Designing a minibinder for a bacterial DUF4258 protein

The starting design is a 90-residue minibinder that sets its second and third helices against a bacterial DUF4258 domain-containing protein.

Target: MLNLKIEFTKHAHQKLKEREIEEEEVMQIIKQPDEALLDTETGNIILIGQRSLRSEHKLLLVLSDDMERVITIIDTSKTDIVDKRKENKRWIRIK

Starting design: QDELYDFLAKYAKNPEDFKELFKYAESVGLKFIFNEDGTFEIRIDGKNKSRKEKEKILRILRALFYLFKHFFGIDFDKEFLEEALEKLEQ

The binder's helix 2 rests on target Thr40, Lys89, Ile92 and Ile94. Helix 3 crosses the target's strand residues Leu38, Ile45 and Leu47, and forms a salt bridge with its Asp65. All structures and binding verdicts here come from computation, not experiment. Every edit is made in the binder, on the best design so far, called the incumbent.

1. Tyr24 lies against target Thr40 and Ile92. Does Tyr24→Phe gain or lose affinity? Prediction: It gains a great deal and becomes the incumbent. Phe24 keeps both partners, while helix 3 adds contacts and helix 2 sheds some. Perhaps this largely nonpolar spot suits a ring with no hydroxyl to bury.

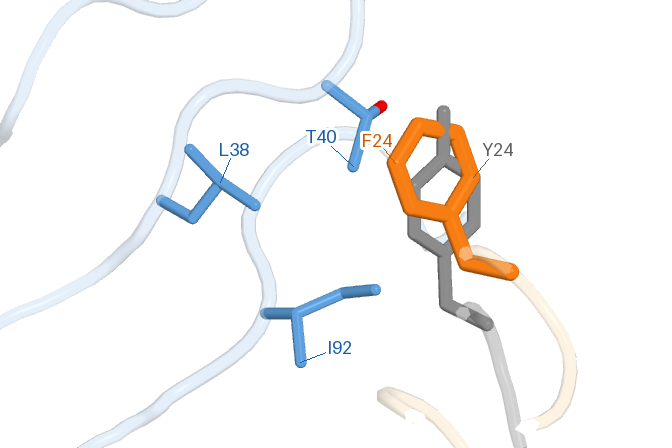
Tyr24→Phe beside target Leu38, Thr40 and Ile92, with the old side chain gray, the new one orange and target residues blue. Here and below, any dashes link polar atoms that lie close in one sampled model; the text follows the consensus of the predictions, so the two can differ.

2. In helix 2, Glu20 touches target Lys89, and Leu21 touches target Ile94. Is the Glu20→Asp, Leu21→Ala design a weaker or stronger partner? Prediction: Much weaker, it appears. Both shorter side chains only graze the target, so lost reach is the likely cause, though either edit could be responsible.

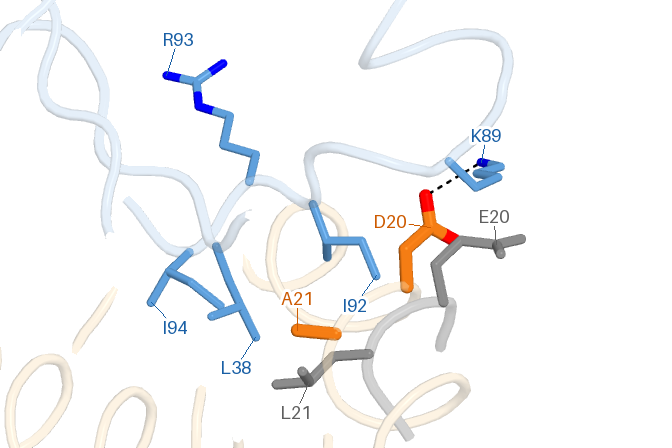
Glu20→Asp and Leu21→Ala near target Lys89, Ile92 and Ile94.

3. Loop residue Asn14 has no lasting target contact, while Ala63 in helix 3 sits against target Ile45 and Asp65. What happens to binding with Asn14→Ala and Ala63→Val? Prediction: It probably deteriorates sharply. No reliable bound arrangement emerges. Branched valine may crowd the space alanine fits, though the loop edit could contribute.

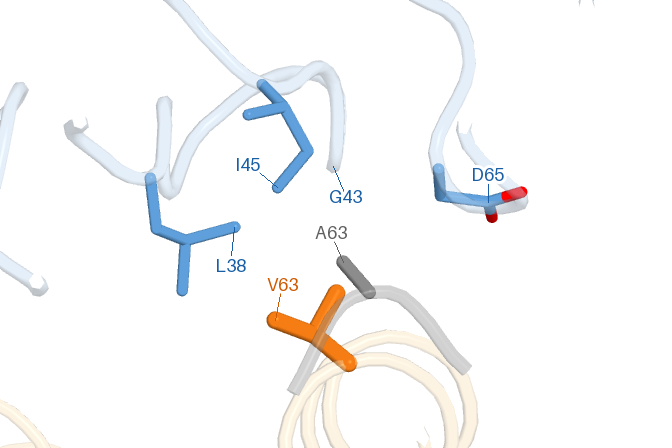
Ala63→Val near target Leu38, Gly43, Ile45 and Asp65.

4. Ala63→Val now comes with Phe68→Leu, replacing a ring that just brushes target Ile94. Is binding better or worse than the incumbent's? Prediction: Far worse. Again the binder's placement is uncertain. The shared valine is the natural suspect, but it is never tested alone.

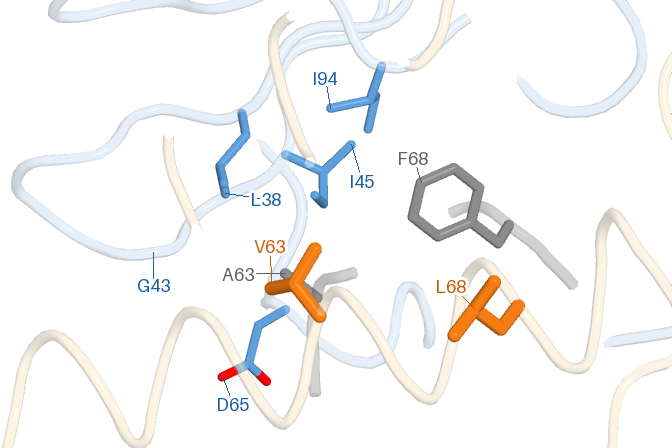
Ala63→Val and Phe68→Leu near target Ile45, Asp65 and Ile94.

5. Leu67 contacts target Ile45 and Ile94, and Phe71 nestles among target Pro33, Ala36, Leu47 and Lys95. Do Leu67→Val and Phe71→Leu gain or lose affinity? Prediction: They lose heavily. The model cannot dock this design with confidence. Shrinking both side chains plausibly leaves a hydrophobic patch underfilled.

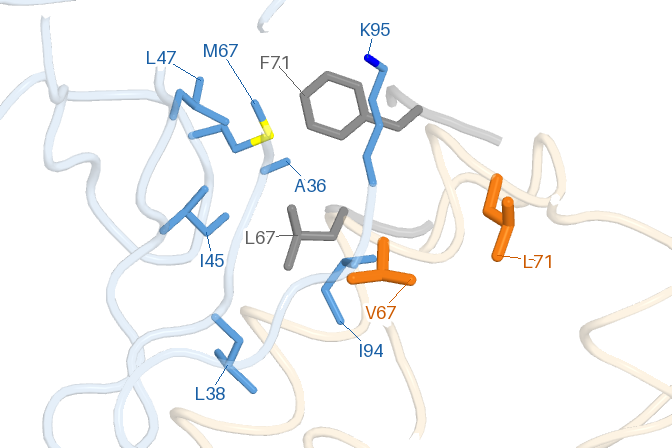
Leu67→Val and Phe71→Leu, laid onto the earlier design's pose, near target Ala36, Ile45, Leu47 and Ile94.

6. Pro15 in helix 2 makes no steady target contact, and Phe71 occupies the pocket just described. Is the Pro15→Lys, Phe71→Tyr design weaker or stronger? Prediction: Stronger, it appears, and both edits carry forward. Tyr71 keeps the ring's contacts, adds target Met67 and hydrogen-bonds to the backbone of target Ile30, as binder His70 ceases to. Lys15 stays clear of the target, making tyrosine the likelier, though unproven, contributor.

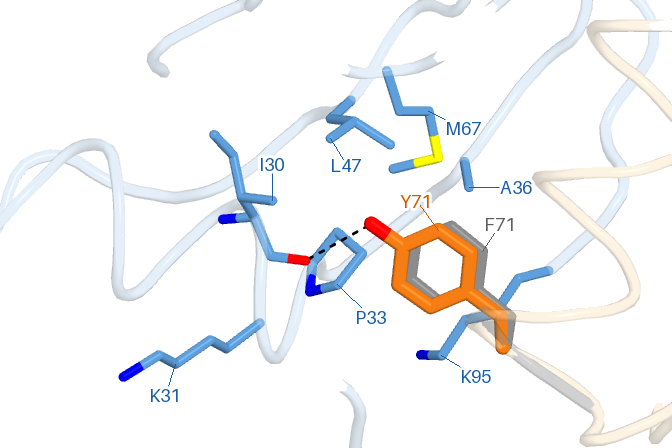
Phe71→Tyr among target Ile30, Pro33, Ala36, Leu47, Met67 and Lys95.

7. Phe24 covers target Thr40 and Ile92, while Ile60 in helix 3 skims target Leu38, Thr40 and Gly43. What happens with Phe24→Ala and Ile60→Ser? Prediction: Binding probably falls steeply. Ala24 retains only target Ile92, Ser60 meets target Leu38, and binder Lys56 loses its hydrogen bond to target Thr40. Too little nonpolar bulk seems to remain here.

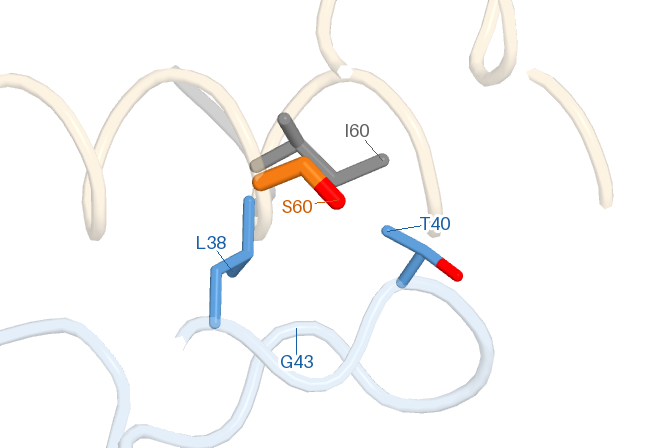
Ile60→Ser beside target Leu38, Thr40 and Gly43.

8. Arg62 in helix 3 forms salt bridges with target Asp65 and Asp66. Does Arg62→His leave binding better or worse? Prediction: Worse. His62 still touches target Asp65, but both bridges vanish. Shorter and mostly uncharged, histidine is presumably a poor match for this acidic loop.

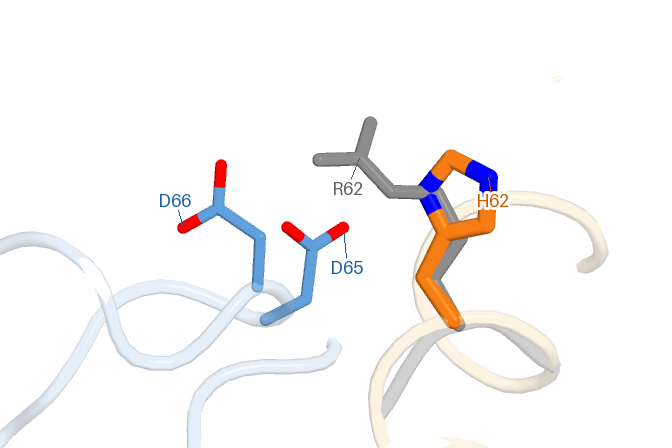
Arg62→His facing target Asp65 and Asp66.

9. Phe72, at the end of helix 3, leans on target Ile94 and Lys95. Does Phe72→Trp gain or lose affinity? Prediction: Neither; affinity is about conserved, and the incumbent stays. Trp72 keeps target Ile94 and hydrogen-bonds to its backbone, but gives up target Lys95. The changes may simply cancel.

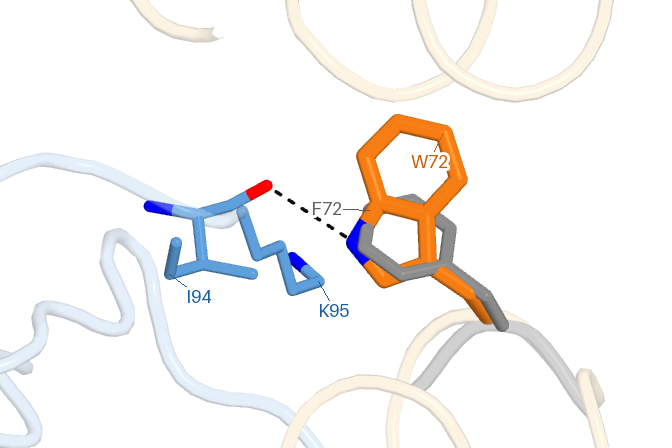
Phe72→Trp beside target Ile94 and Lys95.

10. Ala63 still abuts target Ile45 and Asp65. Is the Ala63→Gly design a weaker or stronger partner? Prediction: Weaker, it appears. Gly63 hardly reaches either residue. Alanine's methyl group probably fills a small space, and glycine also tends to destabilize helices.

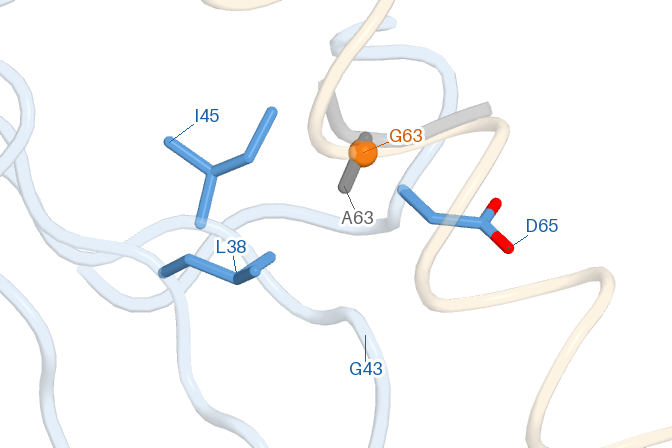
Ala63→Gly near target Leu38, Gly43, Ile45 and Asp65.

11. Arg59 hydrogen-bonds to the backbone of target Thr42 and touches target Asp65, while Arg62 pairs with both target aspartates. What happens with Arg59→Tyr and Arg62→Lys? Prediction: Binding probably deteriorates severely. No dependable complex is found. One positive charge and both guanidinium groups are gone, which may undo the fit to the acidic loop.

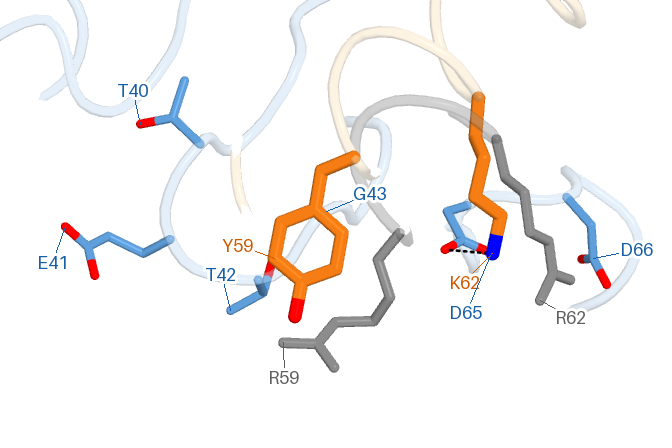
Arg59→Tyr and Arg62→Lys near target Thr42, Asp65 and Asp66.

12. Phe24 spans target Thr40 and Ile92. Does Phe24→Val leave binding better or worse? Prediction: Worse. Val24 holds no consistent contact, and binder Asp17 and Lys56 each lose an interaction. Being hydrophobic seems insufficient here without the ring's reach.

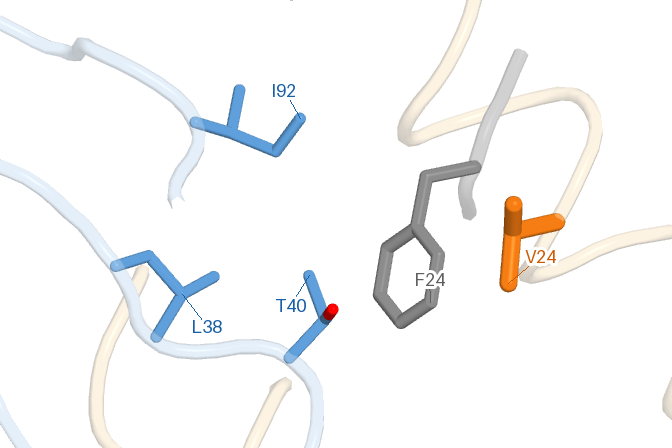
Phe24→Val near target Leu38, Thr40 and Ile92.

13. Lys56 in helix 3 hydrogen-bonds to the backbone of target Thr40 and touches target Glu41; Phe68 grazes target Ile94. Do Lys56→Arg and Phe68→Glu gain or lose affinity? Prediction: They lose a lot. Both new residues keep the old contacts, so these do not explain the drop. Glutamate may put a charge where the binder needs nonpolar packing.

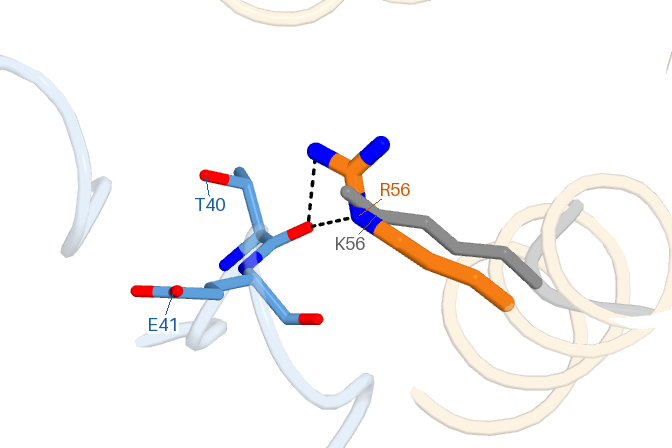
Lys56→Arg beside target Thr40 and Glu41.

14. Leu21 rests on target Ile94, and Ala63 on target Ile45 and Asp65. Is the Leu21→Thr, Ala63→Leu design weaker or stronger? Prediction: Far weaker, it appears. Its position on the target is unresolved. Crowding at 63 would fit the valine designs, but losing leucine at 21 could also matter.

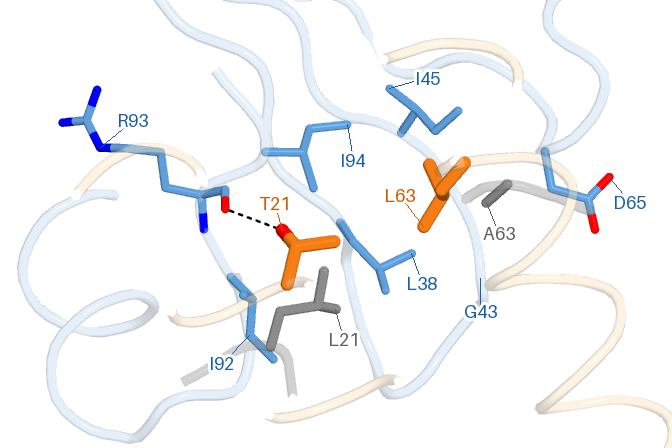
Leu21→Thr and Ala63→Leu near target Ile45, Asp65, Ile92 and Ile94.

15. Asp17 in helix 2 forms a salt bridge with target Arg93, and Lys56 contacts target Thr40 and Glu41. What happens with Asp17→Trp and Lys56→His? Prediction: Binding probably stays level, leaving the incumbent in place. Trp17 lies against target Arg93 without the bridge. His56 keeps the backbone hydrogen bond but drops target Glu41, and binder Ile60 settles onto target Leu38 and Thr40. New packing may offset the losses.

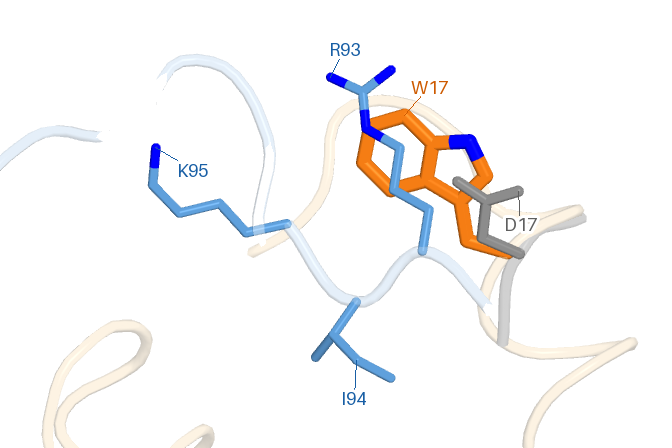
Asp17→Trp near target Arg93, Ile94 and Lys95.

16. Glu20 forms a salt bridge with target Lys89, and Tyr71 fills its pocket by target Ile30. Do Glu20→Arg and Tyr71→Arg leave binding better or worse? Prediction: Much worse. No convincing binding mode remains. Either arginine could be at fault, one by repelling the target's lysine, the other by bringing charge into a mostly nonpolar pocket.

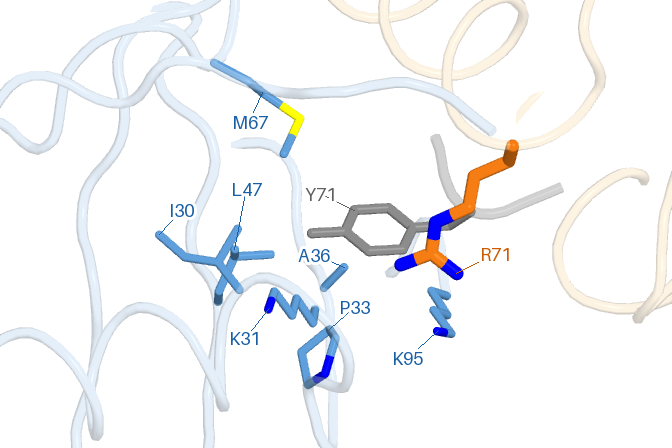
Tyr71→Arg near target Ile30, Pro33, Leu47, Met67 and Lys95.

17. Glu20 pairs with target Lys89, and Lys56 meets target Thr40 and Glu41. Do Glu20→Tyr and Lys56→His gain or lose affinity? Prediction: They gain, giving a new incumbent. Tyr20 trades the salt bridge for packing against target Lys89 and Ile92. His56 keeps the hydrogen bond, and binder Leu21 and Ile60 add contacts, though a few others lapse. Broader nonpolar coverage may explain the gain, but neither edit is tested alone.

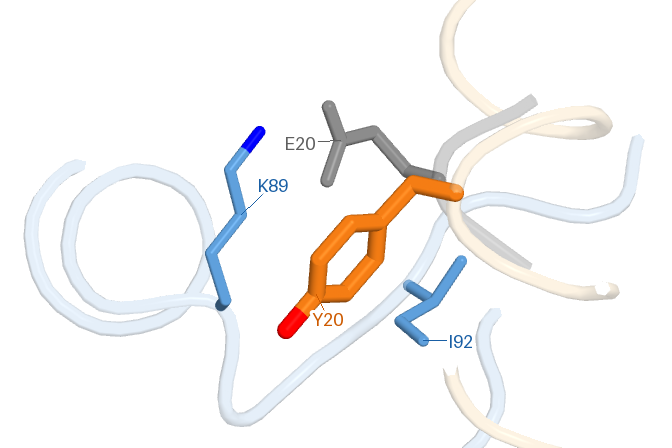
Glu20→Tyr beside target Lys89 and Ile92.

18. In helix 3, Tyr66 lies on target Asp66 and Met67. His70 also touches that methionine and once more hydrogen-bonds to the backbone of target Ile30. Is the Tyr66→Asn, His70→Ile design weaker or stronger? Prediction: Weaker, it appears. Asn66 keeps both neighbors and bonds to the backbone of target Asp65. Ile70 reaches target Leu2, Leu4 and Met67 but cannot make histidine's hydrogen bond. The additions seemingly fail to repay the loss of that bond and two rings.

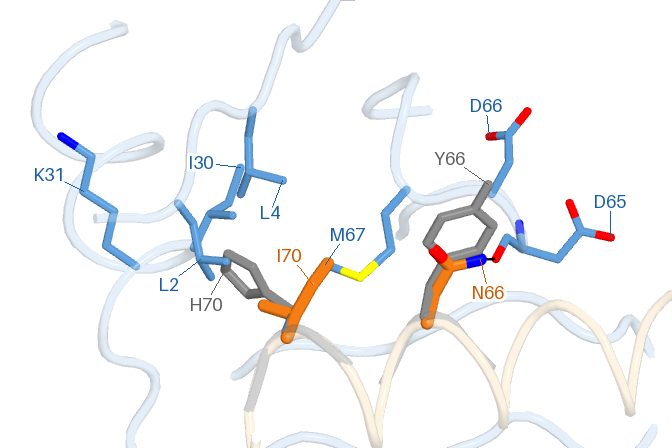
Tyr66→Asn and His70→Ile near target Leu2, Leu4, Ile30, Asp65, Asp66 and Met67.

The best overall is design 17, carrying Pro15→Lys, Glu20→Tyr, Tyr24→Phe, Lys56→His and Phe71→Tyr. It is predicted to bind far better than the starting design, with a confidently modelled interface.

Final design: QDELYDFLAKYAKNKEDFKYLFKFAESVGLKFIFNEDGTFEIRIDGKNKSRKEKEHILRILRALFYLFKHYFGIDFDKEFLEEALEKLEQ

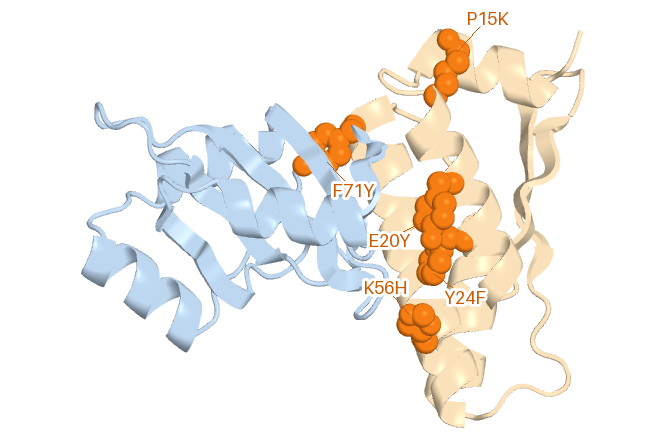
The final complex, with the target pale blue, the binder pale orange and side chains that differ from the start as orange spheres.

What does this target want from a binder? The predictions favor nonpolar coverage of its strands, bordered by polar anchors. On helix 2, that means phenylalanine at 24 over target Thr40 and Ile92, supported by Leu21 and Tyr20. On helix 3, it means Ile60, Leu67 and Phe68 over target Leu38, Ile45 and Ile94, with small Ala63 among them. Tyr71 fills the pocket by target Pro33 and Leu47, and either phenylalanine or tryptophan serves at 72.

For anchors, the predictions favor arginines at 59 and 62 facing the target's acidic loop, and backbone hydrogen bonds from His56 to target Thr40 and from His70 and Tyr71 to target Ile30. Single edits argue against valine at 24, histidine at 62 and glycine at 63. Paired edits argue, less certainly, against enlarging 63, shrinking 21, 60, 67 or 71, and placing a charge at 68 or 71.